Tuning a nanobody against a Pseudomonas Knr4/Smi1-like protein

How does a binder grip a surface that mixes oily side chains, charged groups and exposed backbone? Burying the oily parts is favorable, but polar groups that lose their water need new partners. This problem is posed by a site made largely of loops on a Knr4/Smi1-like domain-containing protein from Pseudomonas, shown here as what may be a single domain. All structures and binding effects below are computed, and none is measured.

Target: MDFEIFERLIDDARQRQPIWFELETDQPPNASQIQHAQQQLNCLLPDDYLRFISRHGGGFFALGTVYSLDPDSSLNLVQLNQQYAALRGQHVLFSDNGCGDLYGFAIRDGRCLPRVSIYRHDDERWSSFAPADFLQFLLAHCVNYQERT

Starting nanobody: QVQLVESGGGLVQAGGSLKVSCAASGRTDSINSMAWFRQAPGKEREFVSGIQWNGRARYADSVKGRFTISRDNTKNTVSLQMDSLKPEDTAVYYCAASRRPGGAFFLGDVQDYWGQGTQVTVSS

Computed backbone of the complex, before any changes:
């Protein structure tokens, strides 16, 4: 998905539901913090992820969670990938639903694939996710929730 | 078919501490988050603190550093330790629970279950 379209959709959501964005997000990373995180992971992070956290910070974002590169955050991506090392397999974890399921980028040749995968705690395995596009995932995960499931 | 029962409210002097607890009973296996809200007379209900199934906690800015939310080992009881209490903290404190996964537990609209509330009064 186009990042400028994503940004317009986020701006619309802020205007319609400002209370979703009232709570503090994590601090956006600088270039040195991005480089350090990728060195610690031994992996390059997806461009759309880096654009998102550089603009929006991450952590708690609207109604969802997106792991950040803020070194002072309990939602720091590097730290959480170390904590969940046994579950991540060949993935970099970037989010969860708070109920045991994890979201990740599959790693190939030292790079994150720009596609969302899910670890489902009831299956105990990784599978593909729809939508696989990261920015579309964020809209569904953080902004376009269904009030009744 | 979840019941929430608050306990531990009362009267305390400014600067004091109080702990409120919320016990959940019934079909609690579907609960993904529990939260505390409060309502002072003449004011809208506001989020205080919440905790997800995985133990991740969130706090309103007005209570950060003074209040601590925790779950016990059964995950059916949530407690709120309130330190350095101010008269502005005087309110009815409501326990709430949501079946919704994710981080929306700070919103009143997503809560599926509410307790009856417990009064906390902070005297000057």
């Amino acid at each position: 998905m186009d990042f400028e379209i994503f940004e317009r959709l986020i701006d619309d959501a802020r205007q319609r539901q400002p209370i979703w964005f009232e709570l503090e997000t994590d601090q956006p990373p600088n270039a040195s913090q991005i480089q350090h995180a990728q060195q610690q992971l031994n992996c390059l992070l997806p461009d759309d992820y880096l654009r998102f956290i550089s603009r929006h910070g991450g952590g708690f974002f609207a109604l969802g969670t997106v792991y950040s590169l803020d070194p002072d955050s309990s939602l720091n991506l590097v730290q959480l990938n170390q904590q969940y090392a046994a579950l991540r397999g060949q993935h970099v974890l970037f989010s969860d639903n708070g109920c045991g399921d994890l979201y990740g980028f599959a790693i190939r040749d030292g790079r994150c694939l720009p596609r969302v995968s899910i670890y489902r705690h009831d299956d105990e395995r990784w599978s593909s996710f729809a939508p696989a596009d990261f920015l579309q995932f964020l809209l569904a995960h953080c902004v376009n929730y269904q009030e009744r499931t | 078919q979840v019941q929430l029962v608050e306990s531990g409210g009362g009267l305390v002097q400014a600067g004091g501490s109080l702990k409120v607890s919320c016990a959940a009973s019934g079909r609690t296996d579907s609960i993904n988050s529990m939260a505390w809200f409060r309502q002072a007379p003449g004011k809208e209900r506001e989020f205080v603190s919440g905790i997800q199934w995985n133990g991740r906690a969130r706090y309103a800015d007005s209570v950060k550093g003074r209040f601590t939310i925790s779950r016990d080992n059964t995950k059916n009881t949530v407690s709120l330790q309130m330190d350095s209490l101010k008269p502005e903290d005087t309110a009815v404190y409501y326990c709430a629970a949501s079946r919704r996964p994710g981080g929306a537990f700070f919103l009143g609209d997503v809560q599926d279950y509410w307790g009856q509330g417990t009064q906390v009064t902070v005297s000057s």

Numbering runs sequentially along each chain, not by an antibody scheme. Each trial alters the parent, the best design so far, and is compared with it. Substitutions are always in the binder, mostly in its binding loops, CDR1 to CDR3.

Problem 1. What does N54I/G102A/A104G do? Asn54 in CDR2 and Gly102 in CDR3 form backbone hydrogen bonds with target Gly98 and Asn97, respectively, while Ala104 touches target Leu63.

Solution. Predicted affinity falls sharply, and no reliable complex emerges. Asparagine and glycine can adopt unusual backbone angles, so replacing them may distort the bonded turns, though no single substitution can be blamed.

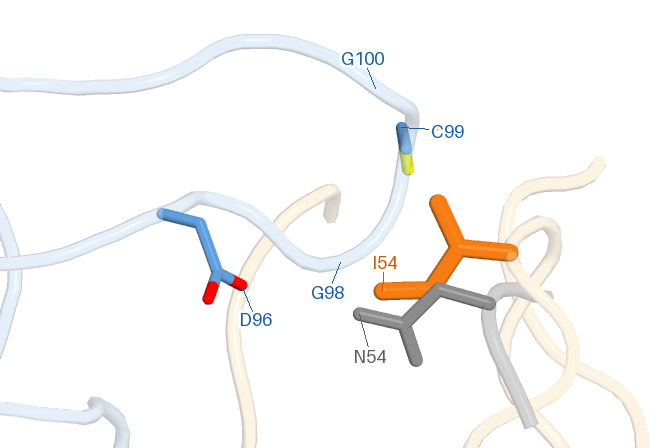
N54I near target Asp96, Gly98 and Cys99, with the old side chain gray, the new one orange and target residues blue. Each close-up shows one of several predicted models, with close polar atoms joined by dashes; the text goes by what most predictions agree on, which may be fewer bonds.

Problem 2. Gly103 in CDR3 bonds, backbone to backbone, with target Leu63. How does G103D fare?

Solution. It is predicted to be harmless but no improvement, so the parent stays. Asp103 touches target Gly64 and hydrogen-bonds to the side chain and backbone of Thr65. These gains may only offset the lost Leu63 bond and the cost of stripping water from a carboxylate.

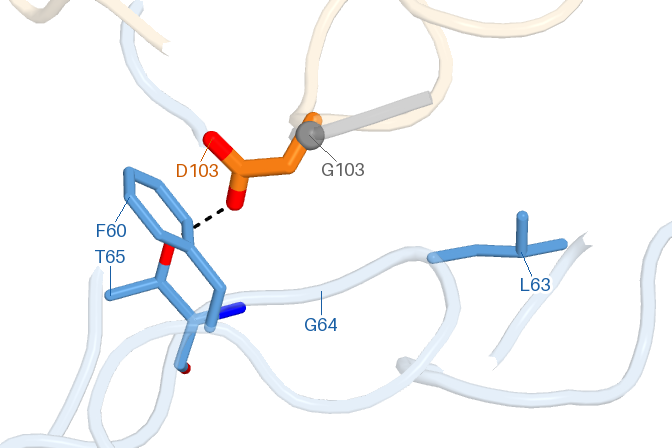
G103D beside target Leu63, Gly64 and Thr65.

Problem 3. What follows from Q52W/W53V/F106A? Gln52 and Trp53 in CDR2 rest against target Gly98 and Cys99, respectively, and Phe106 in CDR3 covers target Trp20, Leu23 and Leu63.

Solution. The variant is a far poorer predicted binder, with no trustworthy pose. Alanine is probably too small to cover that hydrophobic patch, although the rearranged bulk in CDR2 could also matter.

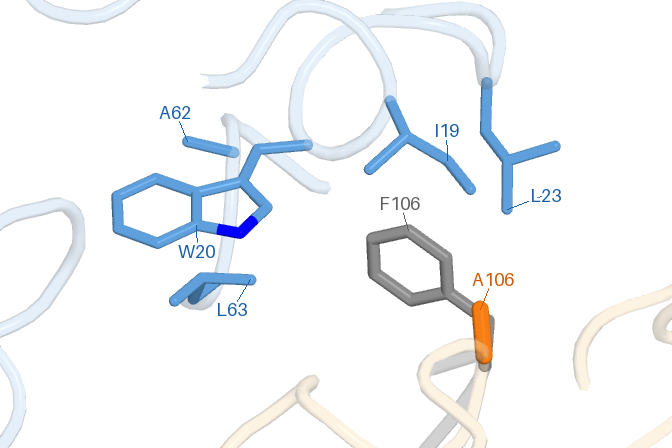
F106A, overlaid on the parent's pose, with target Trp20, Leu23 and Leu63.

Problem 4. Asn32 in CDR1 touches target Cys99, Gly102 bonds to target Asn97, and Leu107 in CDR3 lies against target Trp20 and Leu63. What about N32S/G102N/L107V?

Solution. Predicted affinity decreases, and the binding geometry is uncertain. Shorter side chains at 32 and 107 may fall short of their partners, or a side chain at 102 may crowd the loop.

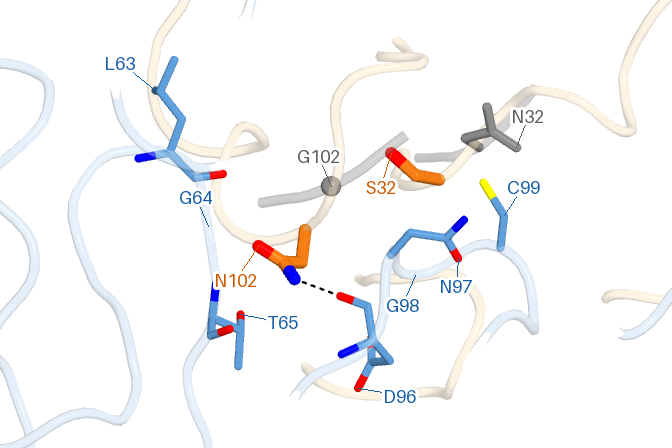
G102N and N32S near target Asn97, Gly98 and Cys99.

Problem 5. How does N54S/R58M/L107M compare? Asn54 bonds to target Gly98, Arg58 in CDR2 leans on target Leu23 and Phe60, and Leu107 meets target Trp20 and Leu63.

Solution. The set is expected to reduce affinity greatly, and the model cannot place the binder reliably. Methionine suits oily surroundings, so hydrophobicity alone seems insufficient, but the cause is unresolved.

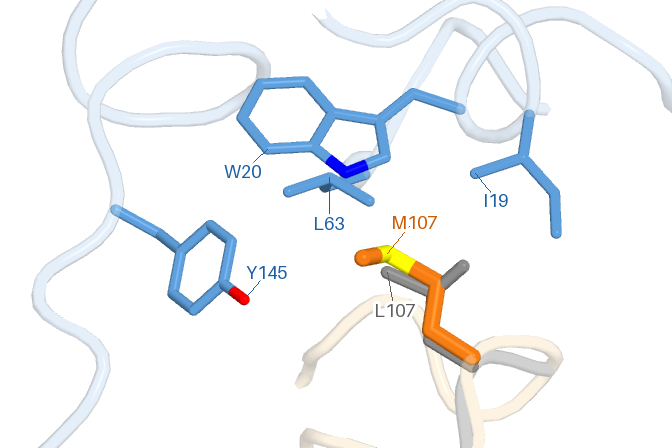
L107M, overlaid on the parent's pose, with target Trp20, Leu63 and Tyr145.

Problem 6. Arg56 in CDR2 contacts target Phe60 and Leu75 and forms a salt bridge with Asp96. Phe106 covers the target's Trp20 patch. What is the effect of R56F/F106N?

Solution. The pair is predicted to be very harmful, leaving no credible pose. Phenylalanine cannot form the salt bridge, and asparagine brings a polar amide to an oily surface. Either could be costly.

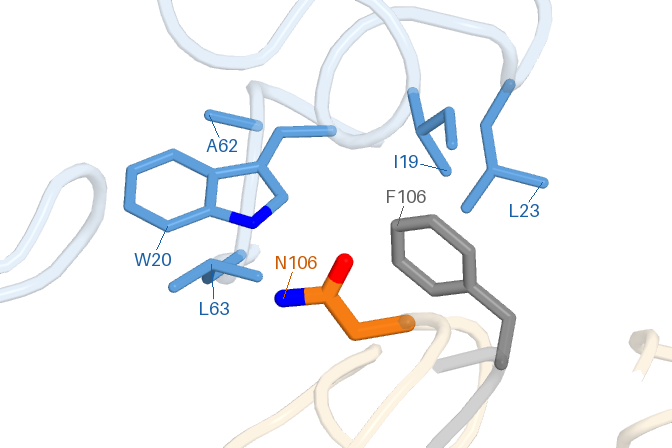
F106N near target Trp20, Leu23 and Leu63.

Problem 7. What happens with R58Y/R100N/L107I? Arg58 contacts target Leu23 and Phe60, Arg100 in CDR3 lies along target Tyr145, and Leu107 touches target Trp20 and Leu63.

Solution. Predicted affinity drops steeply, without a dependable structure. A rigid ring at 58, shorter reach at 100 or altered branching at 107 might each spoil the fit.

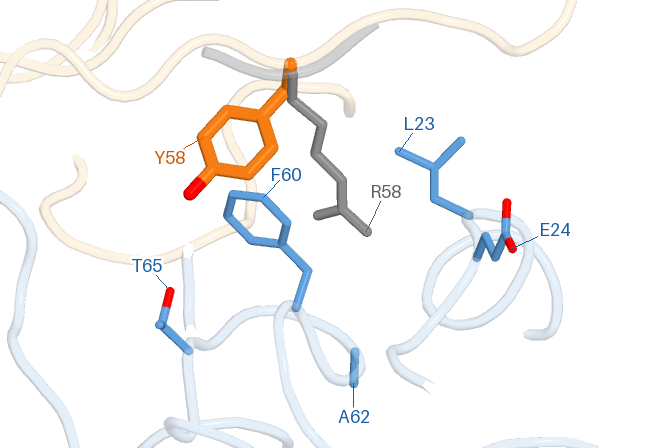
R58Y, overlaid on the parent's pose, with target Leu23, Glu24 and Phe60.

Problem 8. Val110 in CDR3 sits against target Tyr145. What does V110A do?

Solution. Predicted affinity rises, and this variant becomes the parent. Ala110 only grazes target Tyr145, but Leu107 now reaches that ring. Arg100 gains a hydrogen bond to the backbone of target Gln146, while also nearing the like-charged Arg148, and Ala104 loses its contact with target Leu63. Trimming valine plausibly lets its neighbors settle more closely.

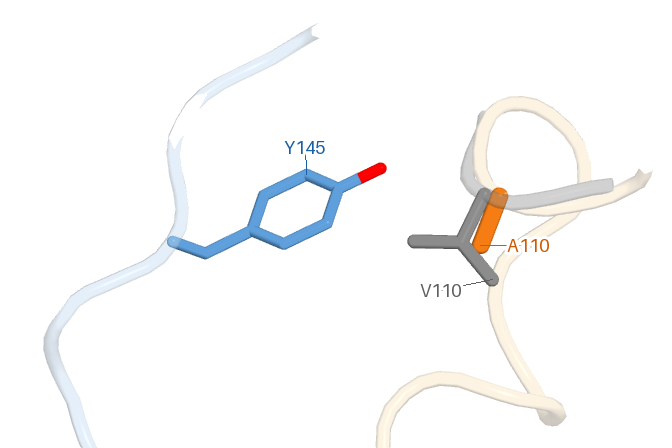
V110A beside target Tyr145.

Problem 9. Arg100 now contacts target Tyr145, Gln146 and Arg148, and Phe106 touches target Trp20, Leu23, Ala62 and Leu63. How does R100T/F106L fare?

Solution. It is a much poorer predicted binder whose placement is unclear. Threonine removes a possible charge repulsion but probably cannot reach the target's Gln146 backbone. The leucine's share in the result is unknown.

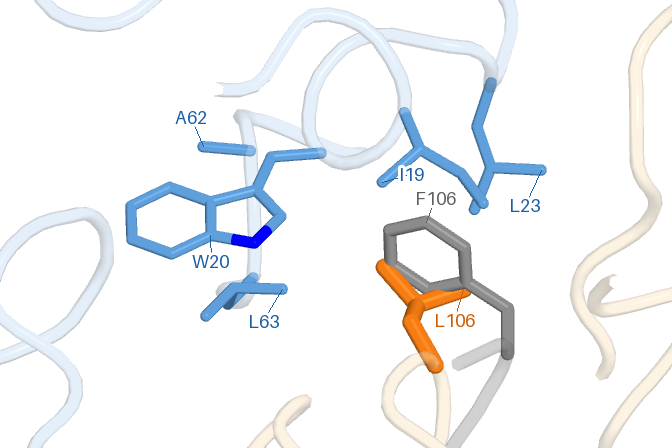
F106L near target Ile19, Trp20, Leu23 and Leu63.

Problem 10. What comes of R56Y/R58G/F106L? Arg56 pairs with target Asp96 and touches Phe60 and Leu75. Arg58 contacts target Leu23 and Phe60 and bonds to the Ala62 backbone, while Phe106 covers the Trp20 patch.

Solution. Predicted affinity increases, and all three substitutions are carried forward. The binder shifts. Tyr56 hydrogen-bonds to target Asp26 and the Phe60 backbone, nestling among Gly59, Phe60, Thr65 and Leu75. Gly58 makes little contact, and Leu106 meets target Ile19 and Leu23.

Binder Gln52 and Trp53 let go of target Gly98 and Cys99, and Asn32 moves from Cys99 to Gly98. Binder Pro101 reaches target Asn97, and Ala104 gains a backbone bond with Leu63. Glycine may make room for this arrangement, but the credit belongs to the set. Evidently F106L can be accommodated in some contexts.

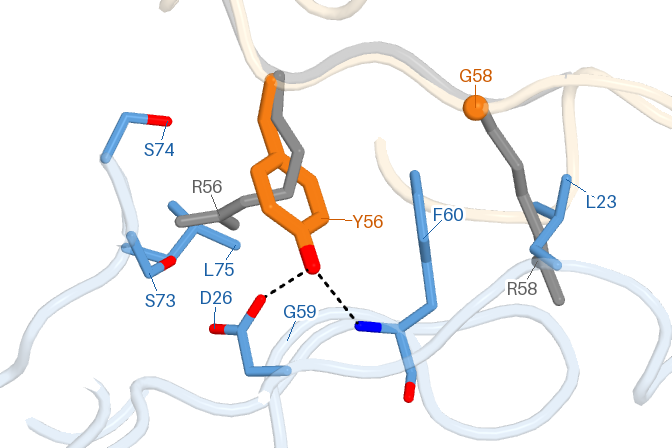
R56Y and R58G, with the old binder overlaid on the new pose, near target Leu23, Asp26, Phe60 and Leu75.

Problem 11. Tyr56 bonds to target Asp26 and the Phe60 backbone, with its ring near Leu75. What does Y56F, which removes only the hydroxyl, do?

Solution. Predicted affinity falls dramatically. Phe56 keeps only the contact with target Leu75, and Ala104 loses its bond to target Leu63. New hydrogen bonds, from binder Asn54 to target Asp96 and from binder Asp109 to target Tyr145, do not compensate. This isolated change suggests that the hydroxyl anchors the shifted pose.

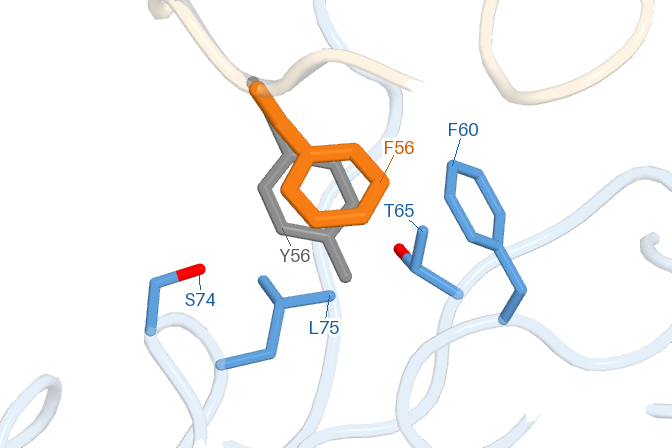
Y56F, with the old binder overlaid on the new pose, near target Phe60, Thr65 and Leu75.

Problem 12. Pro101 in CDR3 rests on target Asn97. What is the effect of P101G?

Solution. Predicted affinity is essentially unchanged, and proline stays. Gly101 gives up that contact and just brushes target Leu63, so the proline ring appears to contribute little.

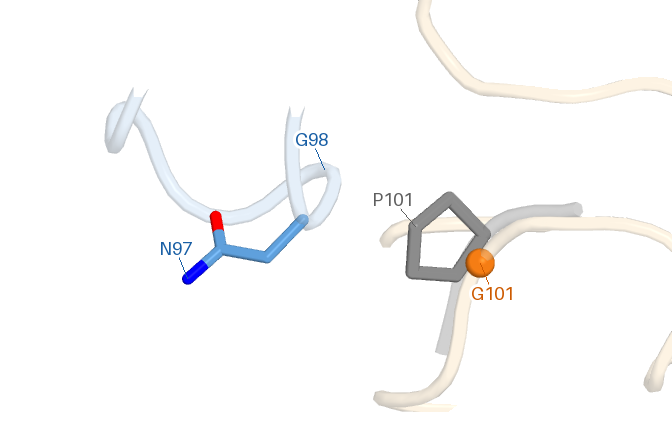
P101G beside target Asn97 and Gly98.

Problem 13. How does Y56F/Y59R/L107V compare? Tyr56 bonds to target Asp26 and Phe60, Tyr59 in CDR2 skims target Leu23, and Leu107 spans target Trp20, Leu63 and Tyr145.

Solution. The combination is predicted to be severely harmful and yields no convincing complex. Losing the hydroxyl at 56 could suffice, as in trial 11, so little is learned about the other positions.

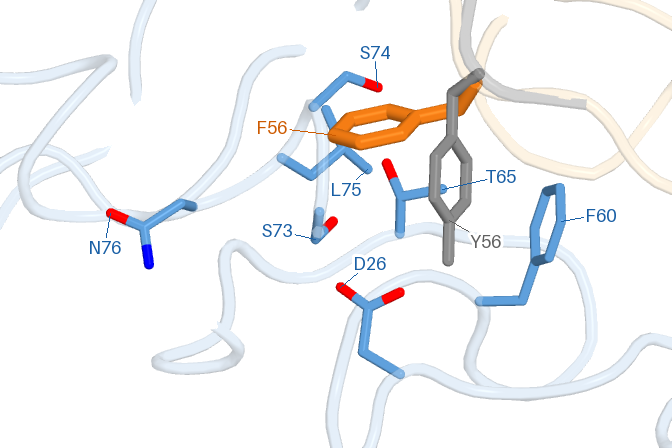
Y56F, overlaid on the parent's pose, with target Asp26, Phe60 and Leu75.

Problem 14. Gly58 lightly touches target Leu23 and Phe60, Gly103 bonds to target Leu63, and Leu107 spans target Trp20, Leu63 and Tyr145. What about G58A/G103R/L107V?

Solution. A large decrease in affinity is predicted, with the pose left in doubt. Side chains replacing the glycines may crowd the interface, though aspartate at 103 is tolerated in the starting design. Valine may also be too short at 107.

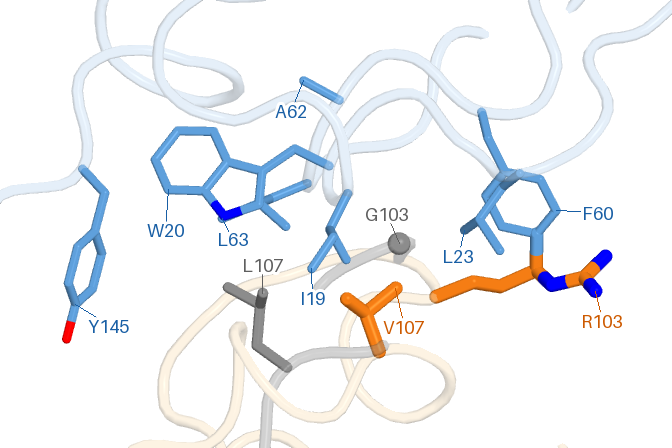
G103R and L107V near target Trp20, Phe60, Leu63 and Tyr145.

Problem 15. What does Y56M/L107R do? Tyr56 holds target Asp26 and Phe60, while Leu107 sits among target Trp20, Leu63 and Tyr145.

Solution. It is expected to reduce affinity substantially, and no reliable pose is found. Methionine cannot reproduce the hydroxyl's bonds, and arginine introduces charge into a hydrophobic cluster. Both probably hurt.

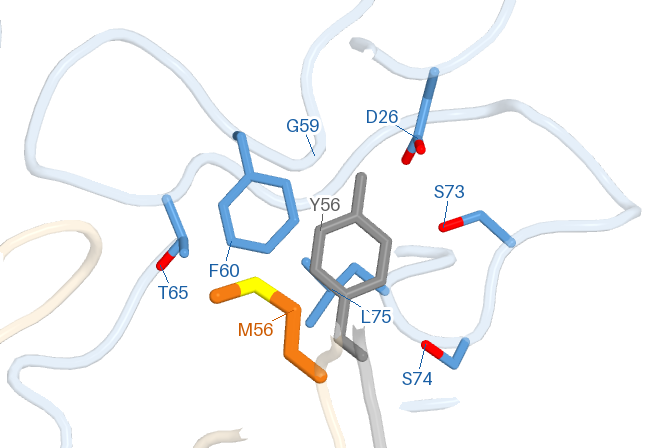
Y56M near target Asp26, Phe60 and Leu75.

Problem 16. Tyr56 bonds to target Asp26 and Phe60, and Gly103 to target Leu63. How does Y56R/G103K, which restores the original residue at 56, fare?

Solution. Predicted affinity plunges, and the complex is poorly defined. Arginine may no longer suit the remodelled interface, or lysine may disturb the backbone pairing at 103.

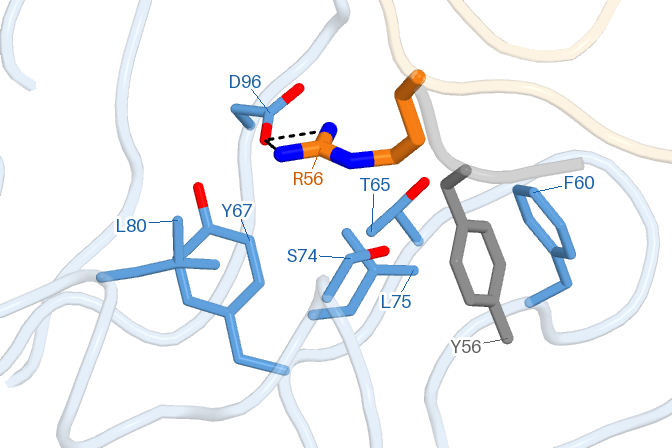
Y56R near target Phe60, Leu75 and Asp96.

Problem 17. Gln52 now only skims target Thr65 and Leu75, and Arg99 in CDR3 lies near the like-charged target Arg148. What follows from Q52L/R99S?

Solution. The pair is expected to enhance affinity and is kept. Leu52 lightly touches target Thr65, and Ser99 grazes target Cys99. With so little new contact, relief of charge repulsion is a plausible reason, although neither substitution is tested alone.

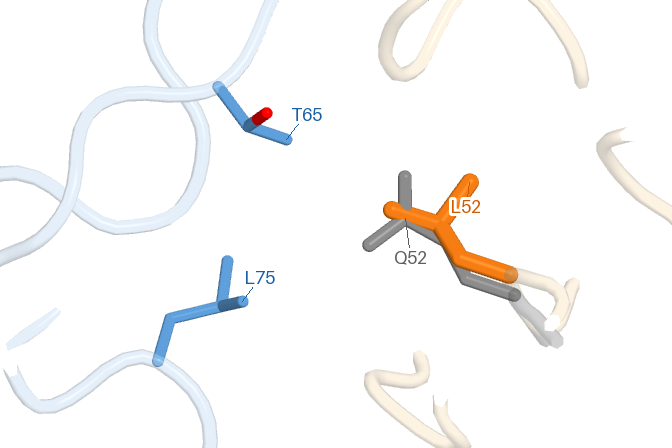
Q52L near target Thr65 and Leu75.

The best design overall carries Q52L/R56Y/R58G/R99S/F106L/V110A. It is a far better predicted binder than the start, and its interface is modelled with confidence.

Final nanobody: QVQLVESGGGLVQAGGSLKVSCAASGRTDSINSMAWFRQAPGKEREFVSGILWNGYAGYADSVKGRFTISRDNTKNTVSLQMDSLKPEDTAVYYCAASSRPGGAFLLGDAQDYWGQGTQVTVSS

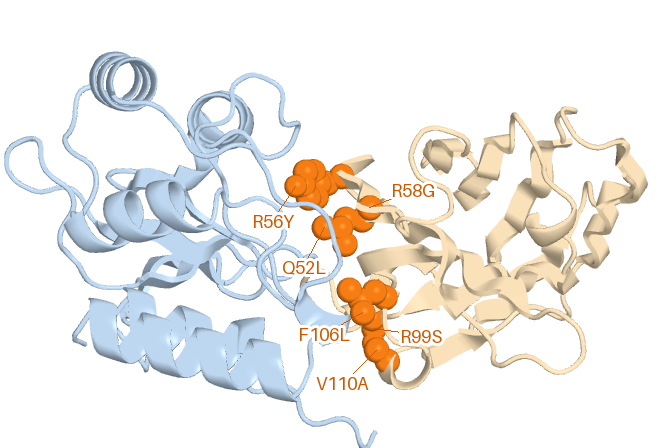
The final complex, with the target pale blue, the binder pale orange and side chains that differ from the start as orange spheres.

So what does this target want? Most clearly, the predictions favor tyrosine at binder position 56, offering a ring to target Phe60 and Leu75 and a hydroxyl to Asp26 and the Phe60 backbone. They also favor hydrophobic cover, with binder Phe105, Leu106 and Leu107 spread over target Ile19, Trp20, Leu23, Phe60, Leu63 and Tyr145, and framework Phe47 against target Leu23. Binder Gly103 and Ala104 pair with the target's Leu63 backbone, Arg100 lies along target Tyr145, and framework Lys64 forms a salt bridge with target Glu24.

Small residues are favored at binder 110 and, on evidence from combinations only, at 58 and 99. The predictions argue against removing the hydroxyl at 56. More tentatively, they disfavor tiny or polar residues at 106, replacements for Leu107, long cationic side chains at 103 and a positive charge at 99 facing target Arg148. Binder Asp109 remains close to target Glu147, a possible repulsion that is still untested.